The target is a GntR family regulatory protein from Micromonospora.

Target sequence: MPTAPAPYKVIANDFTAKIKSGELKPGDKLPSTRQIADQYSVSMNTAYRAMSLLHDRELITGQPGRGTYVAQPSTQ

Starting minibinder: DLDRLEKMLESGKISPEEDEYFEQNMIPFYRYIDLLIKDPEKAAAALEKKISKRELRVYAKAIIFIVEKEGGKDEPEFDKKQLAALKELLAIAA

Backbone model:
Amino acid sequence: MPTAPAPYKVIANDFTAKIKSGELKPGDKLPSTRQIADQYSVSMNTAYRAMSLLHDRELITGQPGRGTYVAQPSTQ
Amino acid sequence: DLDRLEKMLESGKISPEEDEYFEQNMIPFYRYIDLLIKDPEKAAAALEKKISKRELRVYAKAIIFIVEKEGGKDEPEFDKKQLAALKELLAIAA
Repeated sequence: MPTAPAPYKVIANDFTAKIKSGELKPGDKLPSTRQIADQYSVSMNTAYRAMSLLHDRELITGQPGRGTYVAQPSTQ
Repeated sequence: DLDRLEKMLESGKISPEEDEYFEQNMIPFYRYIDLLIKDPEKAAAALEKKISKRELRVYAKAIIFIVEKEGGKDEPEFDKKQLAALKELLAIAA
């Protein structure tokens, strides 16, 4: 049996793929961290780790009190 | 808005809006999570170049609150290491 990847990486990679494919577009709202934790059956800590990885990848951005959204692509 | 975050920690209540607030304010700590677990003193030094000691203490307490209250069984060894490292960080930043 293949070794299962860490849960937070699975979540982050899933959203990365959706954003890069265009399934989730710039300005689209992501589920809240609690909703992600519930959907993937993980702890809030694991969901936060996934969200922080997506922030580090510059794929999402947050607005306090408003939620988390797919980020605009970097301009070069 | 440290005062708001401190009040939320003291109350022990989290609303959907306040969950998103925690998320936005804790990202720097999760960015340094591997360093924090490996070497809390180096993580403290790196973070103190970017944030005040008060900010560091409040953010560390917020994550401890989440791990102790919202932590699950899916990564218990990581959660234990993270919790221990955060408590050491608080002692360093005292």

Every effect on binding described here, like every structure, comes from computation rather than experiment.

## Trial 1

Problem: What do E20R in binder helix 2 and D74E in a loop do?

Solution: Predicted affinity holds about level. R20 gives up the hydrogen bond to the target's G67 backbone, while E74 preserves those to target S43 and T46 and reaches P7. The starting design remains the baseline.

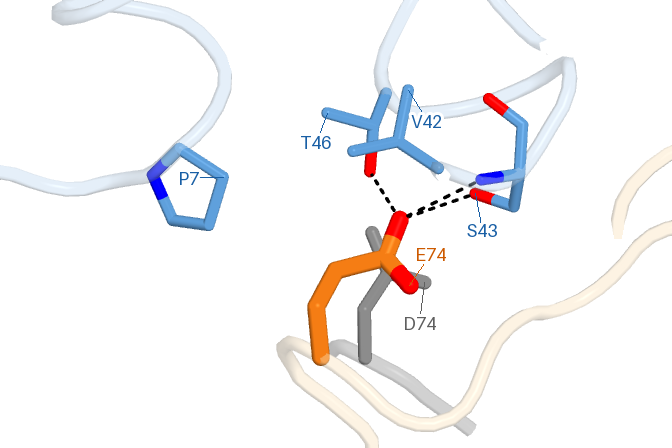
D74E near target P7, V42, S43 and T46, with the old side chain gray, the new one orange and target residues blue. Dashes in these pictures mark polar contacts in a single prediction; the text counts only contacts that most of the models share.

## Trial 2

Problem: How do E17Y and E23T, both in helix 2, fare?

Solution: Predicted binding barely changes. The shorter T23 loses hydrogen bonds to target T33 and T68. Possibly in compensation, Y17 rests against target P64 and G65, and binder D19 bonds to T33 and Y48.

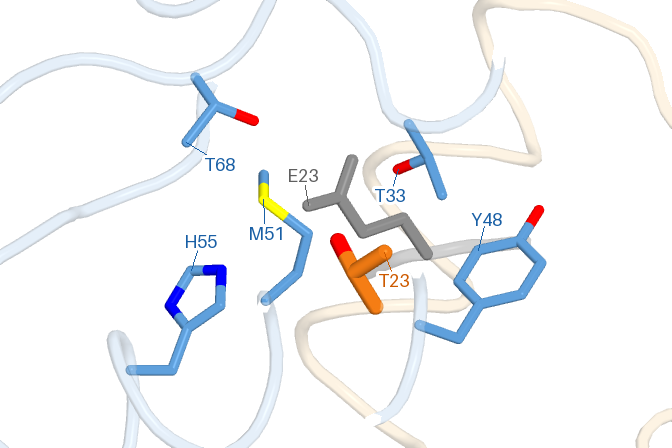
E23T with target T33, Y48, M51 and T68.

## Trial 3

Problem: What follows from shortening two helix 2 side chains with E20D and Q24N?

Solution: The design is predicted to bind about as before. D20 touches target G65 instead of bonding to G67, and N24 only grazes G62 to P64, suggesting that these loop contacts contribute little.

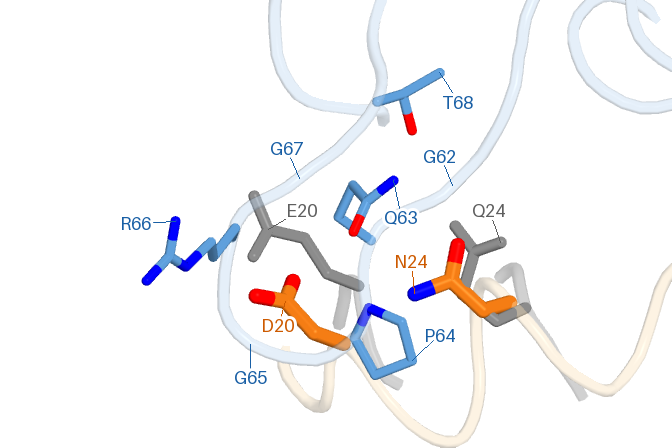
Q24N and E20D beside target G62 to T68.

## Trial 4

Problem: What happens with Q24M and I33F in helix 2?

Solution: Predicted affinity is essentially unchanged. M24 trades target G62 and P64 for Q63. F33, though larger than isoleucine, loses contact with target R49, a contact that appears dispensable.

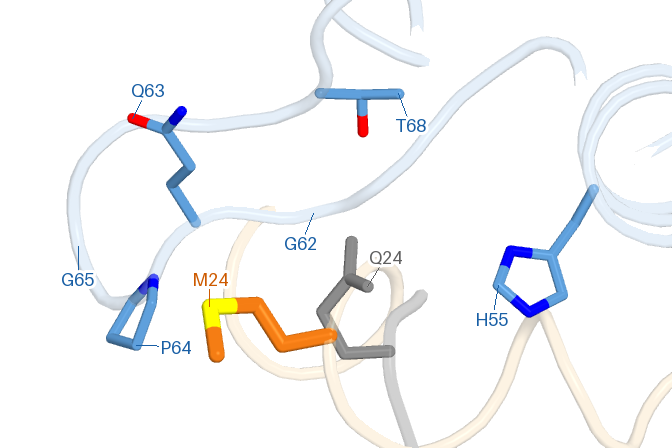
Q24M with target G62, Q63 and P64.

## Trial 5

Problem: Do E17R and Y21L in helix 2 alter binding?

Solution: Not appreciably, by prediction. The original residues only brush target G65 and P64, so there is little to lose. R17 finds no lasting partner, and L21 just skims G65.

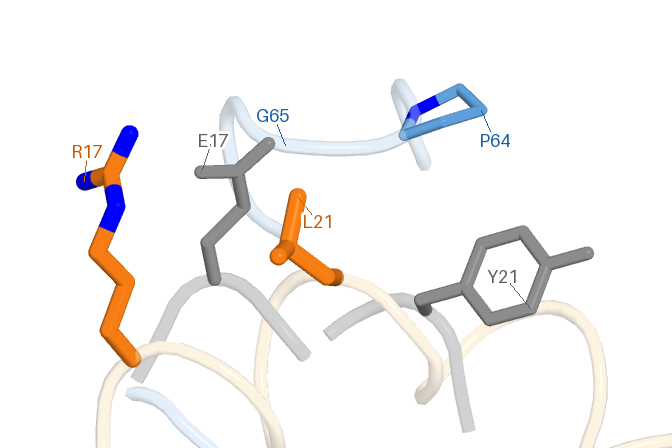
Y21L and E17R near target P64 and G65.

## Trial 6

Problem: What comes of Y30W in helix 2 with E70L in helix 4?

Solution: Predicted affinity falls, and the mutations are dropped. In the baseline, Y30 hydrogen-bonds to target N45 and lies against Y48, R49 and S52, while E70 forms a salt bridge with R34. Tryptophan lacks the hydroxyl and leucine the charge, so either could be responsible. The modelled complex is too uncertain to show new contacts.

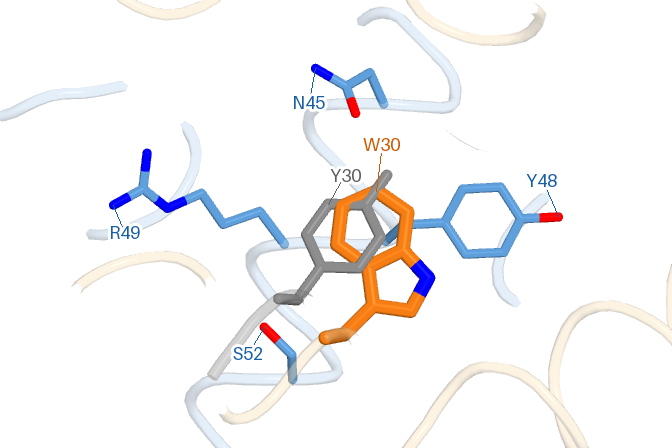
Y30W with target N45, Y48, R49 and S52.

## Trial 7

Problem: How does the binder respond to R31Y in helix 2 and D74L in the loop?

Solution: Its predicted affinity stays similar. Y31 replaces a salt bridge to target D56 with packing along S52, L53 and D56. L74 still touches target V42, but its side chain cannot hydrogen-bond to S43 or T46. New bonds from binder E23 and Q24 to the target backbone may offset these losses.

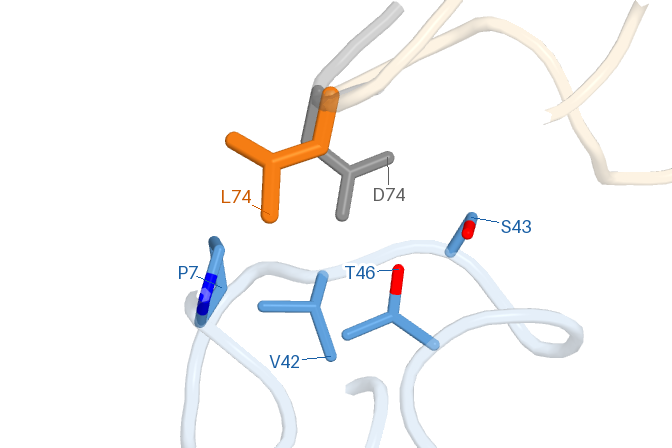
D74L with target V42, S43 and T46.

## Trial 8

Problem: What if E20R is paired with D74H?

Solution: This design is predicted to bind more weakly and is set aside. It has no reliable modelled placement, so its contacts are unknown. Since E20R is tolerated alongside D74E, suspicion falls on histidine, whose ring may fit poorly beside target V42, S43 and T46.

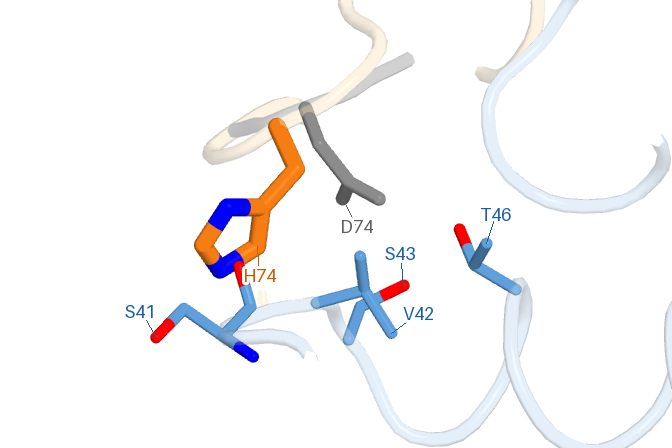
D74H with target S41, V42, S43 and T46.

## Trial 9

Problem: What is the effect of E20D with E23A?

Solution: Predicted affinity hardly moves. A23 loses the hydrogen bonds to target T33 and T68, but D20 bonds to the backbone of G65 to G67, and binder Q24 takes over T68. Neighbors seem able to cover for E23.

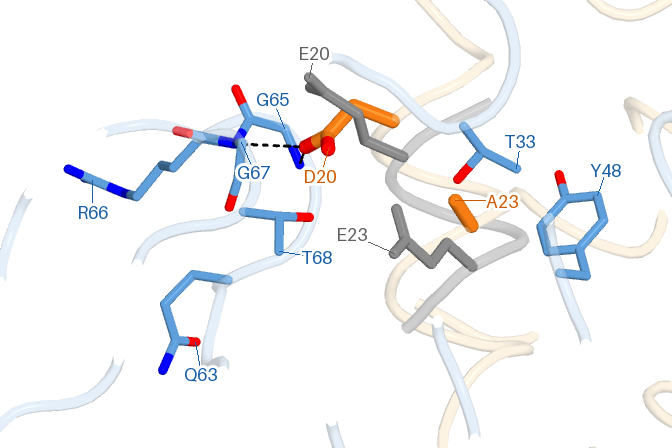
E20D and E23A with target T33, Y48 and G65 to T68.

## Trial 10

Problem: Where do E20M and Q24R leave the design?

Solution: Predicted binding stays near the baseline. M20 lies against target G65 and R66 without the bond to G67, and R24 scarcely reaches P64. Binder E17 gains a salt bridge to target R34, with no evident net benefit.

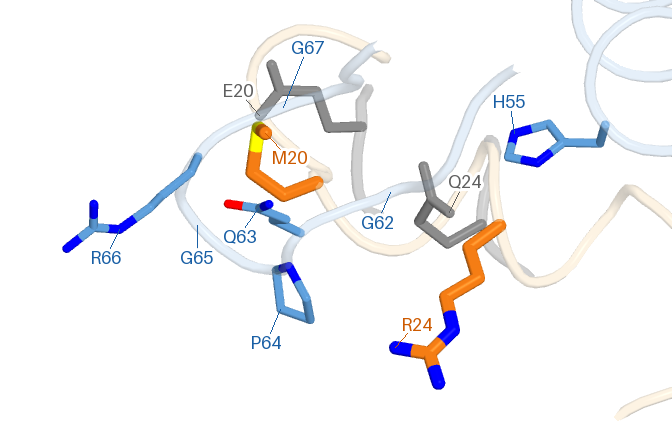
E20M and Q24R beside target G62 to G67.

## Trial 11

Problem: What do E17Q and F22D in helix 2 bring?

Solution: They make little difference to predicted affinity. E17 and F22 only graze target G65 and Y48, respectively, and neither replacement holds a contact. Binder Q24 and I66 also lose packing, apparently at little cost.

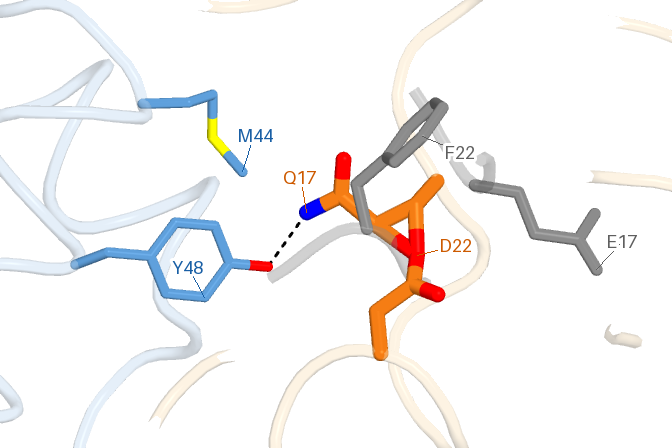
E17Q and F22D with target M44 and Y48, the old binder overlaid on the new pose.

## Trial 12

Problem: How does E20D combine with I27L in helix 2?

Solution: Predicted affinity again holds steady, so the starting design is still the baseline. D20 exchanges the bond to target G67 for contact with G65. L27 keeps target H55 and adds S52, suggesting that either aliphatic shape fits.

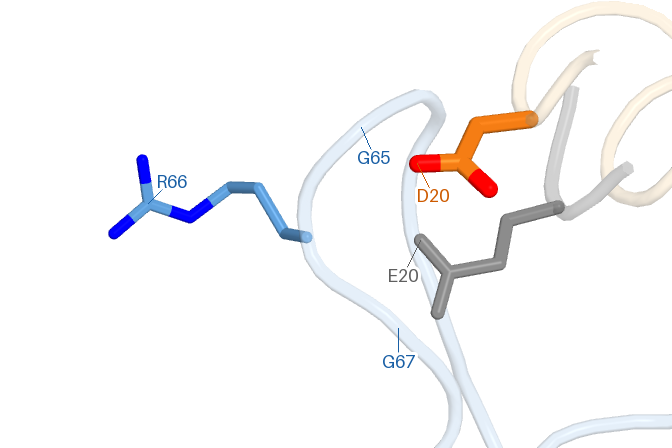
E20D with target G65, R66 and G67.

## Trial 13

Problem: What results from P28L in helix 2 and D74N in the loop?

Solution: Predicted affinity rises, and this becomes the baseline. The uncharged N74 retains the contacts with target V42, S43 and T46 and adds a bond to the S43 backbone. L28 has no persistent target contact, but replacing proline may steady helix 2, where E23 and Q24 gain bonds to target T33 and T68. Neither mutation can be credited alone.

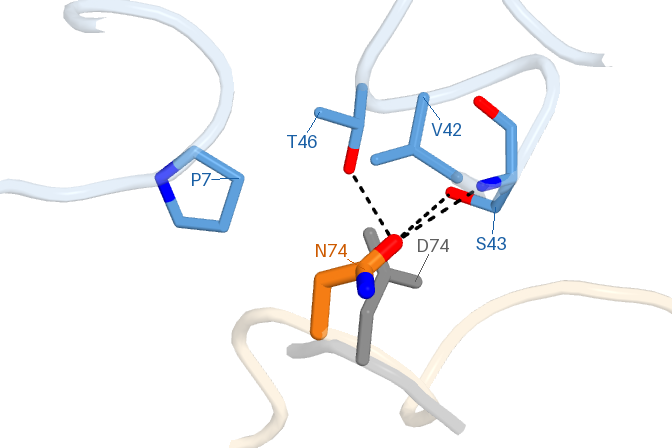
D74N with target P7, V42, S43 and T46.

## Trial 14

Problem: What happens when helix 5 takes D79Q and L86A?

Solution: The binder is predicted to bind more tightly, and both mutations carry forward. Their own contacts do not explain it: Q79 loses the hydrogen bond to target N45, and position 86 has no stable contact before or after. The binder may settle differently, as its R31 bonds to target H55 and its I66 meets M44 and Y48, though N74 releases T46.

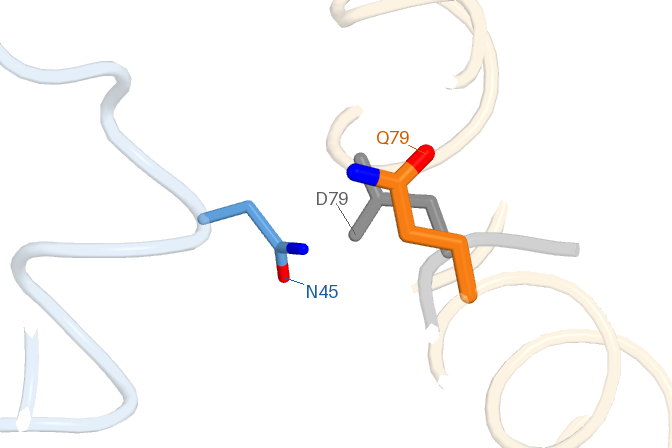
D79Q beside target N45.

## Trial 15

Problem: How do D19E in helix 2 and F78Y in helix 5 perform?

Solution: Predicted affinity rises, and both join the baseline. D19 has by now lost its initial salt bridge with target R34, and the longer glutamate restores it. Y78 lies against target R49 as phenylalanine does, and binder E75 gains contact with Y8. The salt bridge is a plausible cause, though not tested separately.

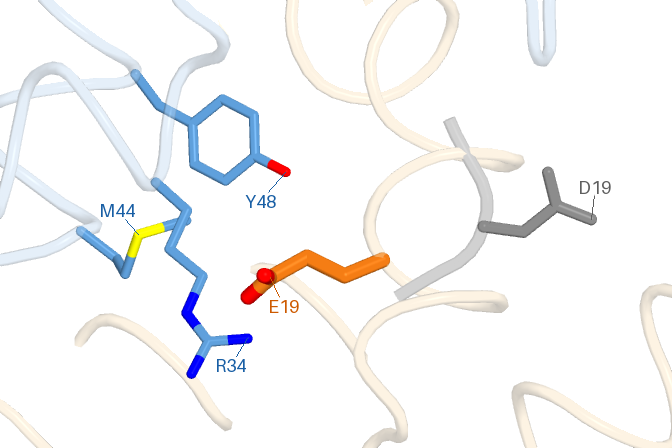
D19E with target R34, M44 and Y48.

## Trial 16

Problem: What do Y30F in helix 2 and Q82R in helix 5 do?

Solution: Predicted affinity falls sharply, so the baseline stands. Lacking the hydroxyl, F30 loses the hydrogen bond to target N45 and the packing against N45 and R49, keeping only Y48. R82 bonds to the N45 backbone but brings positive charge against target R49. Either change could be costly.

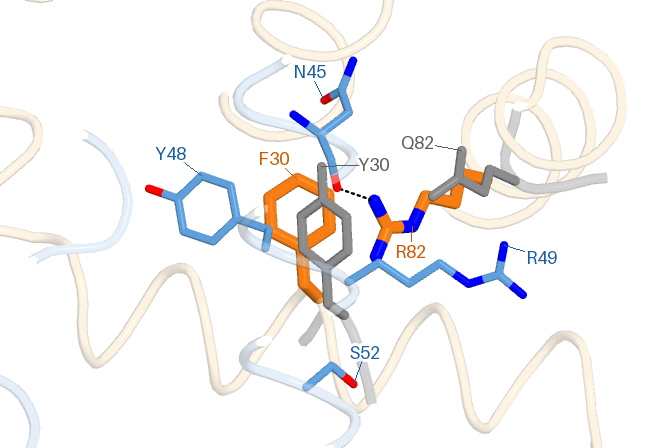
Y30F and Q82R with target N45, Y48, R49 and S52.

## Trial 17

Problem: What is the outcome of E20Q and M26I in helix 2?

Solution: The design is predicted to bind more tightly, and both are kept. Local contacts offer little explanation: position 20 still grazes target G65, and position 26 still rests on Y48. The benefit may be indirect, since binder E70 regains its salt bridge to target R34 and forms backbone hydrogen bonds with M44 and N45.

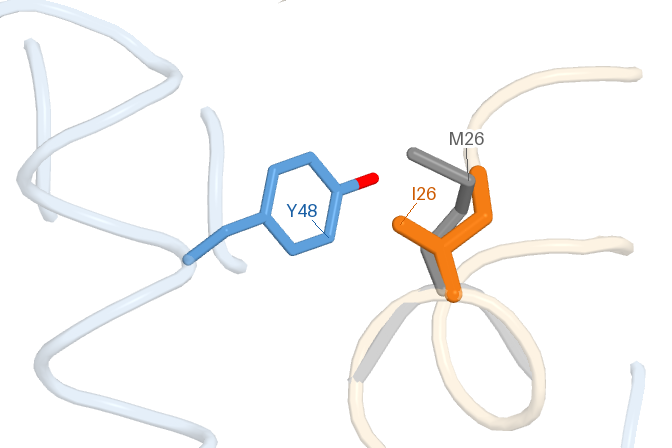
M26I beside target Y48.

## The final design and what the predictions favor

The best design combines D19E, E20Q, M26I, P28L, D74N, F78Y, D79Q and L86A. Its modelled interface is confident, and it is predicted to bind far more tightly than the start.

Final sequence: DLDRLEKMLESGKISPEEEQYFEQNIILFYRYIDLLIKDPEKAAAALEKKISKRELRVYAKAIIFIVEKEGGKNEPEYQKKQLAAAKELLAIAA

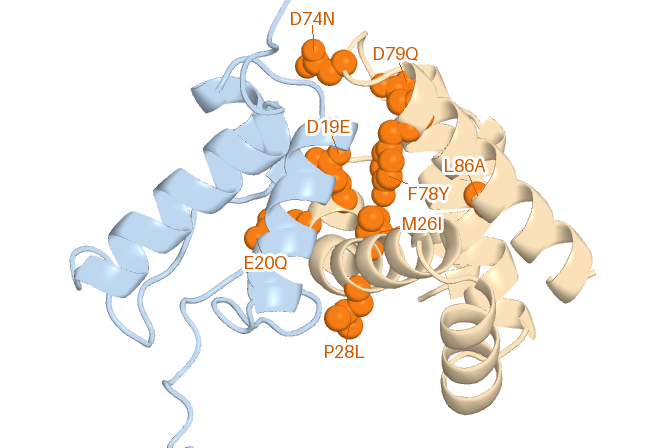
The final complex, with the target pale blue, the binder pale orange and mutated side chains as orange spheres.

The predictions favor a binder that covers the target helix spanning M44 to D56. Aliphatic side chains at binder positions 26, 27 and 66 surround target Y48, with I27 also reaching M51, S52 and H55, and L28 touching H55. An aromatic ring at binder 78 lies against target R49, while binder Y30 and Q82 hydrogen-bond to N45.

Complementary charges frame this patch: binder E19 and E70 pair with target R34, binder E75 with R49, and binder R31 with D56, although tyrosine is tolerated at 31. Binder positions 17 and 20 to 24 accept varied side chains.

The predictions argue for caution over replacing Y30, removing the charge at 70, or placing arginine at 82 or histidine at 74. Each appears only in paired mutations that lower predicted affinity, so its individual cost remains uncertain.